The target was the hemerythrin HHE cation binding domain protein from Nitratifractor, possibly a single domain of the full protein.

Target sequence: MFSLFEPKQRKLVKQWKKEHEELVILGEKVIGEYVKNNQEATKRYLKKFVDMAVDHLGSEDIEMFKMLRDTDMNDKKVEELIFQFQNSFKDTKMTLMKFLAKYVRDDAQFDEEFFDTFQNILEILKERINYEEDNLYLYLSLS

Starting minibinder, 72 residues: SRARFDAKVRWAAQSIYLYALLRARRSGGDEEAERSLEDARRFLEKALEGEVDPEEADEAIEAYERMRREDQ

Predicted complex (target, then binder):
């Protein structure tokens, strides 16, 4: 049958992969509603996207930090993958912080700058998702 | 190396700050949420200066995990 217990890392990867699918769908809905000129729906999908993205990023970033402190996870390959990952995406969260300050407010107006910035954020997220699924998650699911 | 540790702490601190910020906004001004946000901001400031030691990082992570559990 199947195991009653899954390793913590395998459960996390499974949940994170599901979250990746949902984040991309929400991001595309934000873009779609903006293009339709539906400011209210854009605002609703944006709030859902941001809530999920910040929770997802926090879960991954903190778990990666903890893995680097754990002697069982001090595989030099995993350390190097995480270092390369962090270096490749080092500016993502500052960009997100500035975006949140400007556009995640009750009185926000979604202009062309919003659309350009959000598309950039979504593209960066997709690049991060691909890196995680193609490299980092493979090592986490084997442990 | 100390430089790699500092980079990892900055990485974690940014994520903790983002979470605390949204949590405080959702709370509508709850005092506990605002204090957690202030703690997260101070932690991020120390992290940007390379002034966080491992125990401080562990404490901030535990506080973050407590906040996240409470939101579920």
């Amino acid at each position: 049958m199947f195991s009653l217990f899954e390793p913590k890392q395998r459960k996390l990867v499974k949940q994170w992969k599901k979250e990746h699918e949902e984040l991309v769908i929400l991001g595309e809905k934000v873009i779609g509603e903006y293009v339709k000129n539906n400011q209210e729906a854009t605002k609703r999908y944006l709030k859902k996207f941001v809530d999920m993205a910040v929770d997802h990023l926090g879960s991954e970033d903190i778990e990666m930090f903890k893995m680097l402190r754990d002697t069982d996870m001090n595989d030099k390959k995993v350390e190097e993958l995480i270092f390369q990952f962090q270096n490749s995406f080092k500016d993502t969260k500052m960009t997100l912080m500035k975006f949140l300050a400007k556009y995640v407010r009750d009185d926000a107006q979604f202009d062309e700058e919003f659309f350009d910035t959000f598309q950039n954020i979504l593209e960066i997220l997709k690049e991060r998702i691909n890196y995680e699924e193609d490299n980092l998650y493979l090592y986490l699911s084997l442990s | 190396s100390r430089a790699r540790f500092d980079a990892k702490v900055r990485w974690a601190a940014q994520s903790i700050y983002l979470y605390a910020l949204l949590r405080a906004r959702r709370s509508g001004g709850d005092e506990e949420a605002e204090r957690s946000l202030e703690d997260a901001r101070r932690f991020l400031e120390k992290a940007l200066e390379g002034e966080v030691d491992p125990e401080e990082a562990d404490e901030a992570i535990e506080a973050y995990e407590r906040m996240r559990r409470e939101d579920q």

None of these binders was made or assayed; their structures and all effects on binding are computational predictions.

The first variant carried the swap R26Y, in helix 1 of the binder, and performed about as well in silico as the starting sequence. Arg26 had only grazed the target's Asp51, whereas the tyrosine lay against target residues Lys47 and Val104. Elsewhere, binder Lys8 picked up a salt bridge to the target's Glu79. An aromatic ring can cover both a valine and the aliphatic stem of a lysine, but these added contacts brought no net benefit. The starting design remained the parent sequence, the running best on which each new variant was built.

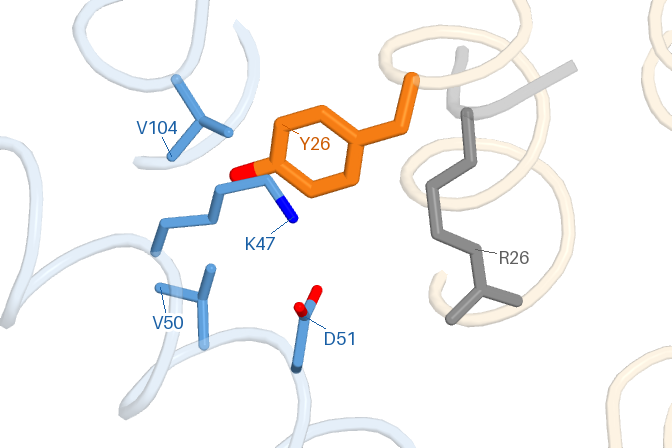
R26Y is shown with the old side chain in gray, the new one in orange, and target residues Lys47, Val50, Asp51 and Val104 in blue. Dashes in these pictures mark polar contacts in a single prediction; the text goes by what most predictions agree on, which may be fewer bonds.

With I61M, in helix 3, the modelled interface deteriorated sharply. The binder's Ile61 had rested against Ile62, Phe65 and Lys66 of the target, and with methionine in its place the complex could not be modelled reliably. Both residues are hydrophobic, but isoleucine is compact and branched while methionine is long and flexible. The result suggested that this patch needed a particular shape as well as a nonpolar side chain. Ile61 was retained.

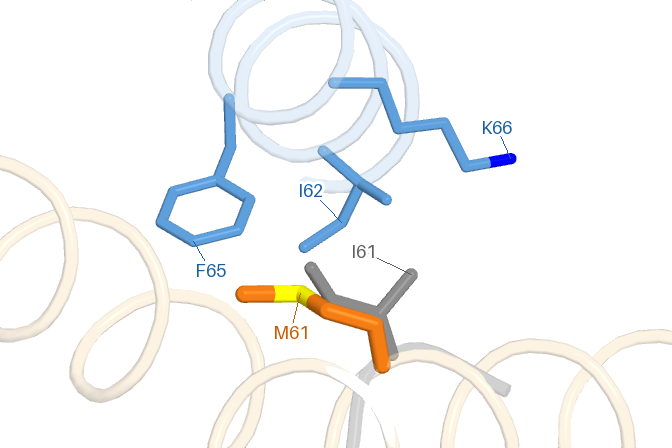
I61M is shown beside target residues Ile62, Phe65 and Lys66.

The next variant combined L22I in helix 1 with R68H in helix 3, and it underperformed the parent sequence in silico. Leu22 had packed against the target's Val50 and Val54, and binder Arg68 had formed a salt bridge with the target's Asp55. No dependable binding geometry emerged for the variant. Histidine is shorter than arginine and mostly uncharged at neutral pH, so it would be a poor partner for the aspartate, while isoleucine alters the shape presented to the valines. The loss could not be assigned to either swap alone, and both were discarded.

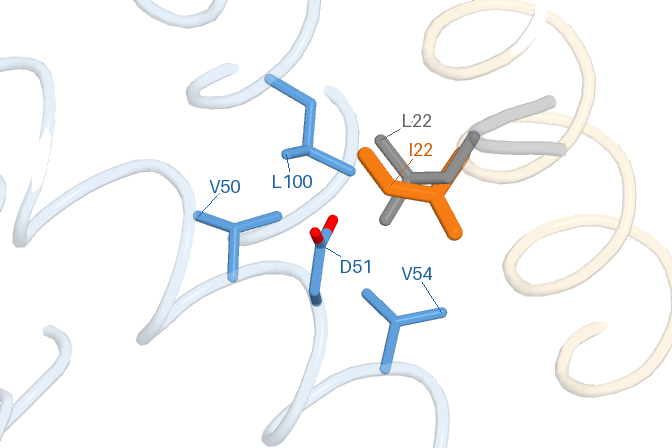
L22I is shown with target residues Val50, Asp51, Val54 and Leu100.

L18Y, in helix 1, was computed to be unfavorable. The leucine had packed against Lys93 and Met97 of the target. The tyrosine kept Met97 but exchanged Lys93 for the target's Met94 and Lys98. Its neighbors on the binder were affected too, as Gln14 lost its packing with Lys93 and Met97, and Tyr17 lost Met97. The larger ring probably could not occupy the leucine's place without disturbing the side chains around it, and the swap was not kept.

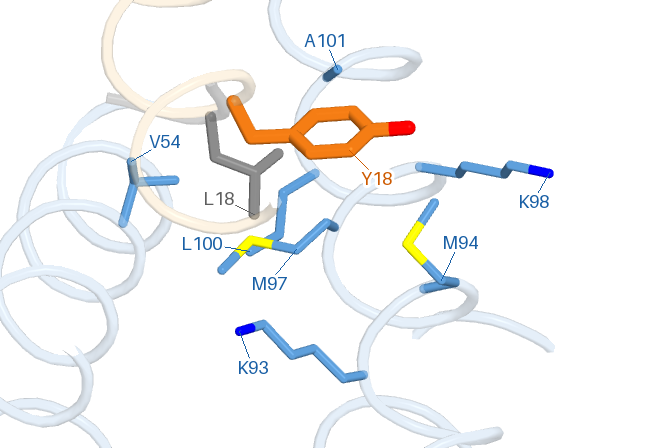
L18Y is shown among target residues including Lys93, Met94, Met97 and Lys98.

The swap P54Q, in helix 3, improved the modelled interface. The binder's Pro54 had been in only marginal contact with the target's Arg69, and the glutamine packed against it. Glutamine is long and polar, which suits it to lying alongside an exposed arginine, and its greater reach may explain the gain. Removing proline also frees the backbone, an effect that the contacts could not distinguish. This variant became the parent sequence.

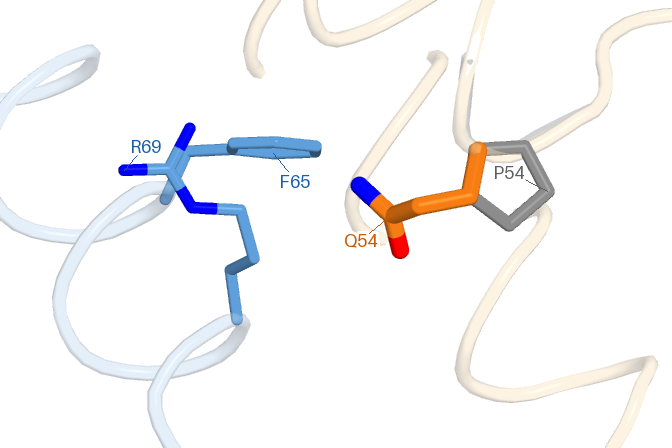
P54Q is shown near target residues Phe65 and Arg69.

R68I, in helix 3, was computed to be strongly unfavorable. It removed the binder arginine that paired with the target's Asp55, and the position of the binder on the target became uncertain. Isoleucine offers a carboxylate neither a positive charge nor a hydrogen bond. This swap isolated position 68, and together with the earlier histidine variant it suggested that a long cationic side chain was needed there. The arginine stayed.

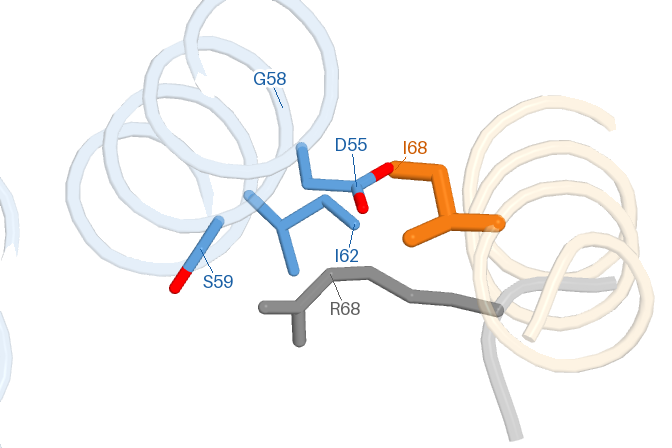
R68I is shown with target residues Asp55, Gly58, Ser59 and Ile62.

A variant bearing I61D underperformed the parent sequence in silico by a wide margin. The isoleucine's packing against target residues Ile62, Phe65 and Lys66 gave way to a complex with no trustworthy arrangement. Although the lysine might seem to invite an acidic partner, an aspartate here would probably have to shed water against the two nonpolar side chains. Since methionine had also fared badly, the site appeared to require both the hydrophobicity and the shape of isoleucine, which was again retained.

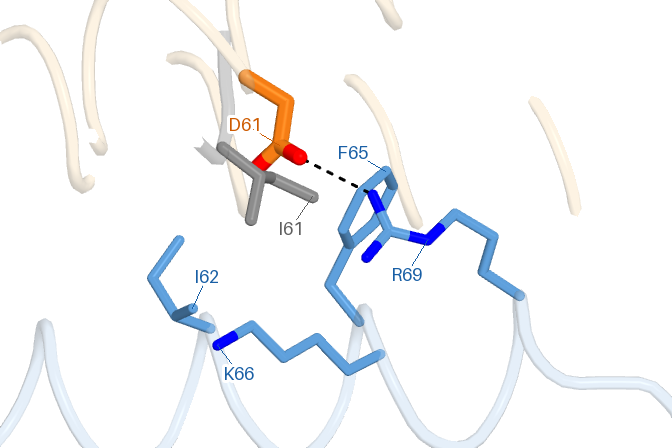
I61D is shown facing target residues Ile62, Phe65, Lys66 and Arg69.

The modelled interface deteriorated severely with W11R, in helix 1. Trp11 had packed against Asp61, Phe85, Gln86, Phe89 and Lys93 of the target, with a hydrogen bond to Asp61 and another from its backbone to Lys93. The arginine variant could not be placed on the target with any certainty. Arginine could in principle pair with Asp61, but it lacks a broad aromatic face for the phenylalanines and would bring a positive charge close to Lys93. The site probably depended on a buried ring, and the swap was rejected.

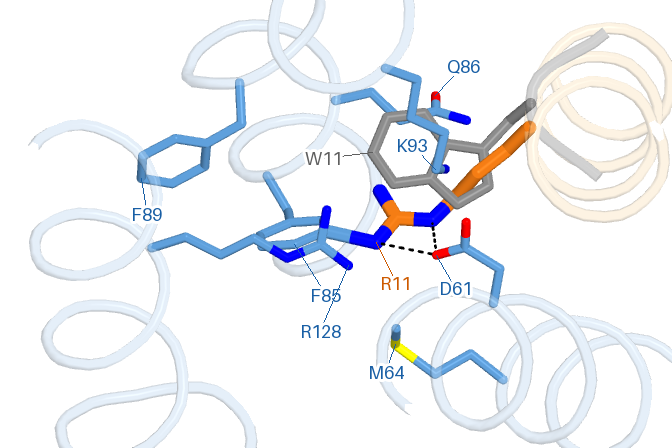
W11R is shown among target residues including Asp61, Phe85, Gln86, Phe89 and Lys93.

Q14E, in helix 1, was computed to be favorable. Like the glutamine it replaced, the glutamate packed against the target's Lys93 and Met97, and it also formed a salt bridge with Lys93. The two side chains are nearly identical in shape, so the swap supplied a complementary charge without disturbing the fit. That charge was the likeliest source of the gain, and Glu14 joined Gln54 in the parent sequence.

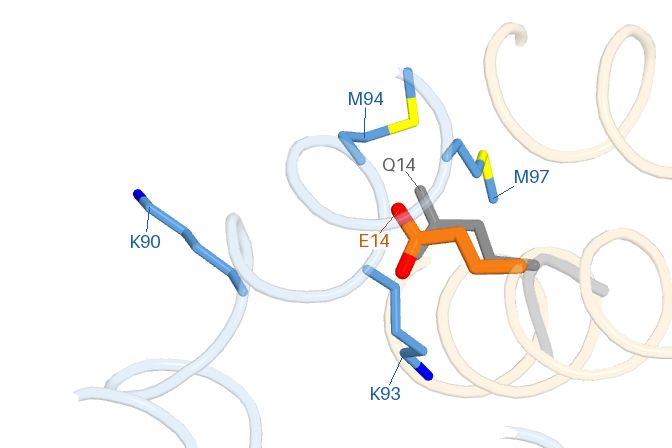
Q14E is shown with target residues Lys90, Lys93, Met94 and Met97.

K8Q in helix 1 and Y64F in helix 3 were introduced together, and the variant outperformed the parent sequence in silico. Gln8 preserved the lysine's packing against the target's Phe65 and Leu68. Phe64 preserved the tyrosine's packing against the target's Gly58 and Ile62, while giving up hydrogen bonds to the backbone of target residues Gly58 and Ser59. Binder Leu18 also gained contact with the target's Val54. Removing a charge and a hydroxyl next to nonpolar surfaces may have lowered the cost of burying them, although the contribution of each swap was unknown. Both were carried forward.

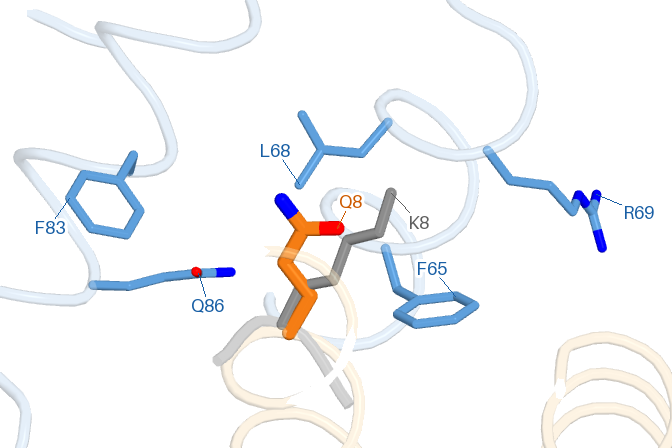
K8Q is shown with target residues Phe65, Leu68, Arg69, Phe83 and Gln86.

With L22V, in helix 1, the modelled interface improved. In the parent sequence, Leu22 packed against Val50, Val54 and Leu100 of the target. The valine maintained this packing and also met the target's Asp51. A smaller side chain making wider contact suggested that the helix could settle more closely here. The result also showed that branching near the backbone, which valine shares with isoleucine, was acceptable at this position. Val22 entered the parent sequence.

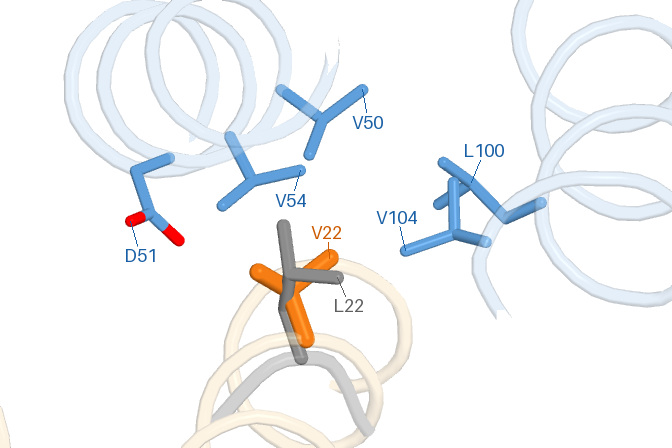
L22V is shown with target residues Val50, Asp51, Val54, Leu100 and Val104.

L44I, in helix 2, left the modelled interface about as good as before. Leu44 had packed against the target's Met97, which the isoleucine only brushed. Helix 1 also covered that methionine, so the contact from helix 2 may have been of secondary importance. The parent sequence kept its leucine.

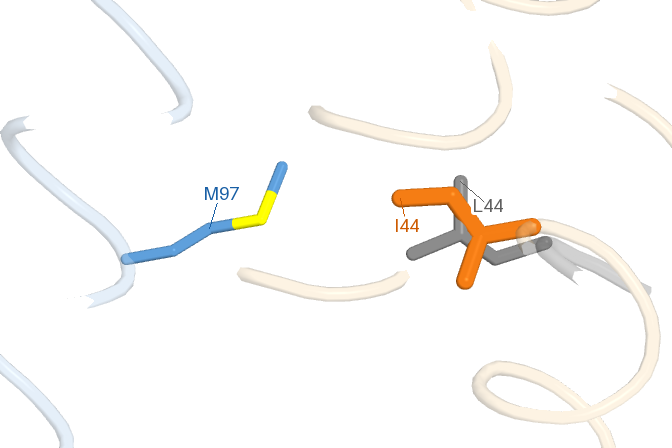
L44I is shown next to the target's Met97.

The swap R25Y, in helix 1, was computed to be roughly neutral. Arg25 had donated hydrogen bonds to the backbone of the target's Leu100 and Val104, where a helix gives way to a loop. The tyrosine instead lay along target residues Val104, Arg105 and Asp106, hydrogen bonding to both the backbone and the side chain of Asp106. One set of interactions apparently substituted for the other, and the swap was not adopted.

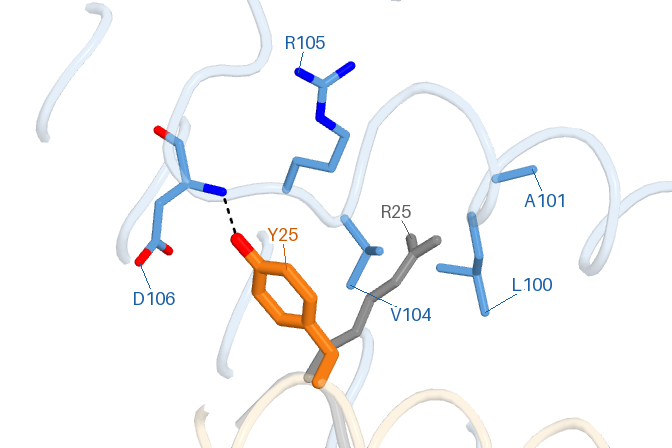
R25Y is shown with target residues Leu100, Ala101, Val104, Arg105 and Asp106.

A variant carrying R4N and Y19D, both in helix 1, markedly underperformed in silico. Arg4 had formed salt bridges with the target's Glu79 and Glu80 and packed against its Phe83, whereas the asparagine retained just a slight touch on Phe83. Tyr19 had covered the target's Val54 and Asp55, and the aspartate hardly reached Val54. In helix 3, binder Ala57 lost the target's Phe65, while binder Glu65 gained packing against the target's Ile62 and Lys66. Both swaps shortened a contacting side chain, with one removing a complementary charge and the other placing an acid near Asp55. Either could have caused the loss, and neither was kept.

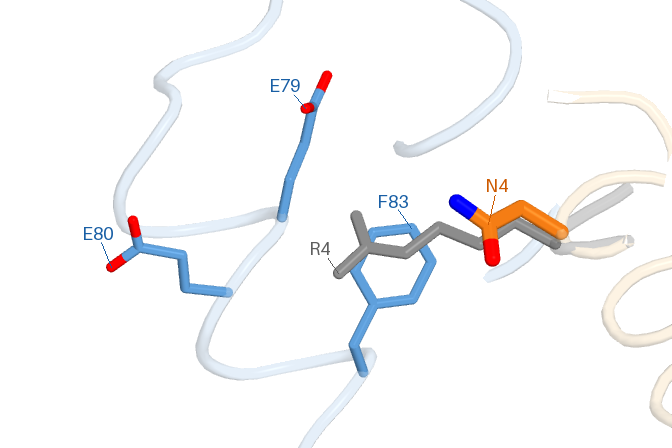
R4N is shown with target residues Glu79, Glu80 and Phe83.

Pairing R25L in helix 1 with E65V in helix 3 produced no clear change in silico. Leu25 packed against the target's Val104 in place of the arginine's backbone hydrogen bonds. Binder Val65 lost the glutamate's salt bridge to the target's Lys66 and only skimmed that residue and Ile62, while binder Ile61 gained packing on Lys66. The polar contacts at these positions therefore seemed dispensable, perhaps because new nonpolar contacts compensated for them. The parent sequence was left unchanged.

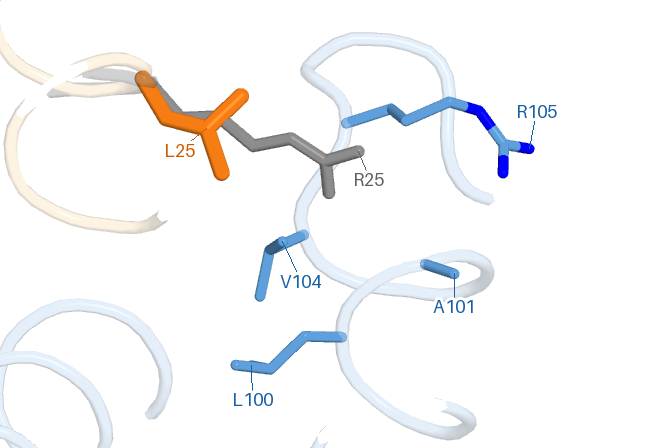
R25L is shown with target residues Leu100, Ala101, Val104 and Arg105.

Y19R, in helix 1, performed on a par with the parent sequence in silico. The arginine kept the tyrosine's packing against the target's Val54 and turned its contact with the target's Asp55 into a salt bridge. Binder Glu65 also gained packing on the target's Ile62. Arginine's long stem could evidently stand in for the ring, but the new charge pair gave no advantage, possibly because binder Arg68 already served Asp55. Tyr19 was retained.

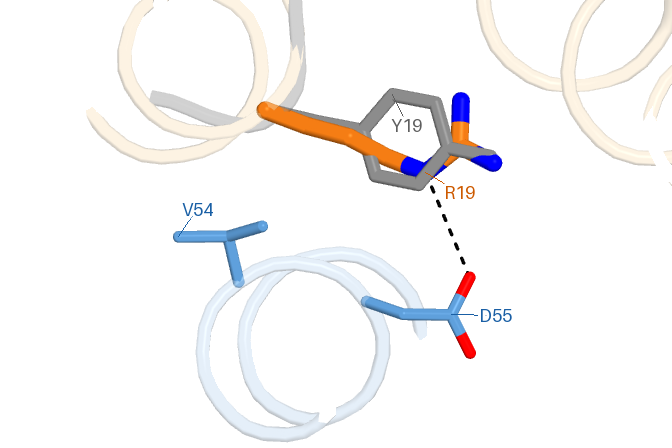
Y19R is shown with target residues Val54 and Asp55.

W11F and E14Q, made together in helix 1, were computed to be about neutral. Phe11 kept the packing against target residues Asp61, Phe85, Gln86 and Lys93, and the backbone hydrogen bond to Lys93. It lost the hydrogen bond to Asp61 and contacted the target's Lys90 instead of Phe89. Gln14 still packed against Lys93 but no longer against the target's Met97. In contrast to the arginine variant, this result suggested that an aromatic ring mattered more at position 11 than the indole's hydrogen bond. The contacts did not explain why reversing Q14E carried no evident cost here, though Glu14 had not shown its salt bridge in this parent sequence. Neither swap was adopted.

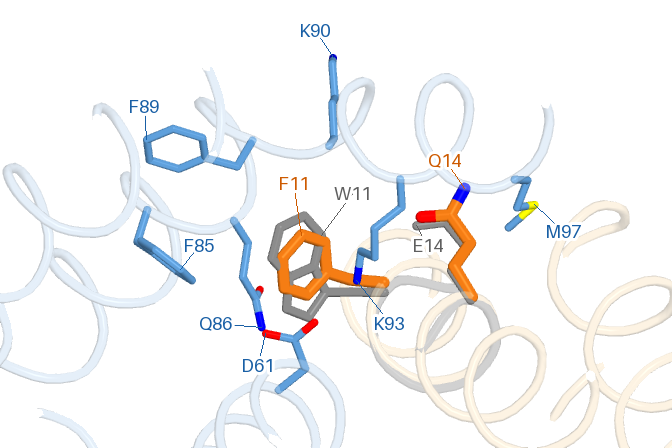
W11F and E14Q are shown with target residues including Asp61, Phe85, Phe89, Lys93 and Met97.

Q72E, at the binder's C terminus, made no appreciable difference to the modelled interface. The glutamine had made glancing contact with the target's Asp55, and the glutamate had no persistent partner. A loose terminal residue can probably turn away from a like charge at little cost. The swap was not kept.

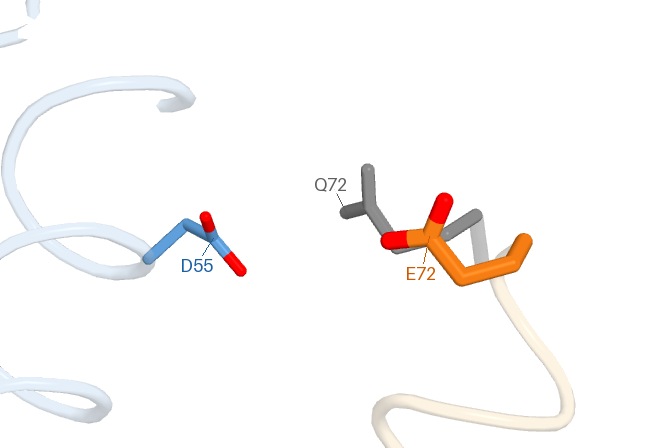
Q72E is shown near the target's Asp55.

The best design overall was the parent sequence established by L22V, which carried K8Q, Q14E, L22V, P54Q and Y64F. It far outperformed the starting design in silico, and its interface was predicted with confidence.

Final sequence: SRARFDAQVRWAAESIYLYALVRARRSGGDEEAERSLEDARRFLEKALEGEVDQEEADEAIEAFERMRREDQ

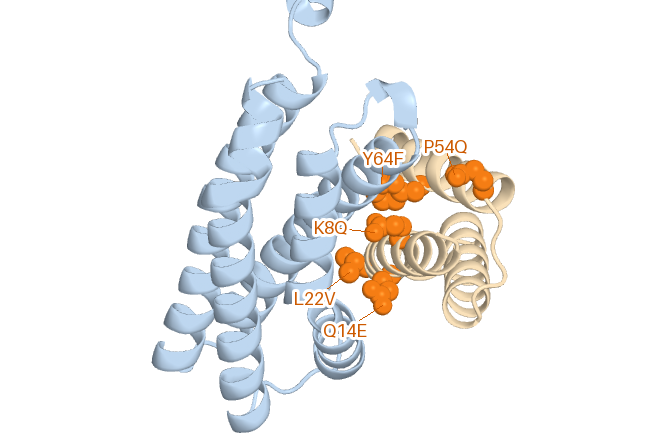
The final complex is shown with the target in pale blue, the binder in pale orange, and the side chains that differ from the start as orange spheres.

The predictions favored a binder whose helices 1 and 3 laid well-fitted nonpolar side chains against the target, with complementary charges around them. Binder position 11 called for an aromatic ring beside the target's Phe85, and position 61 for isoleucine against the target's Ile62 and Phe65. Leucine suited position 18, near the target's Lys93 and Met97, and the smaller valine suited position 22, against the target's Val50, Val54 and Leu100. Among charged residues, Arg68 opposite the target's Asp55 had the clearest support. Glutamate at position 14 was favored with less certainty, since its salt bridge was absent from the final model. Gln54 was preferred beside the target's Arg69, and Gln8 and Phe64 were supported as a pair. Binder positions 25, 26, 44, 65 and 72 tolerated the swaps tried.

The predictions argued against a charge in place of Trp11 or Ile61, methionine at position 61, a bulky ring at position 18, and loss of the positive charge at position 68. They also disfavored jointly shortening Arg4, which faced the target's Glu79 and Glu80, and Tyr19, which covered its Val54 and Asp55. Additional contacts at the margins did not reliably help, and the computed gains came from modest swaps that preserved the central packing.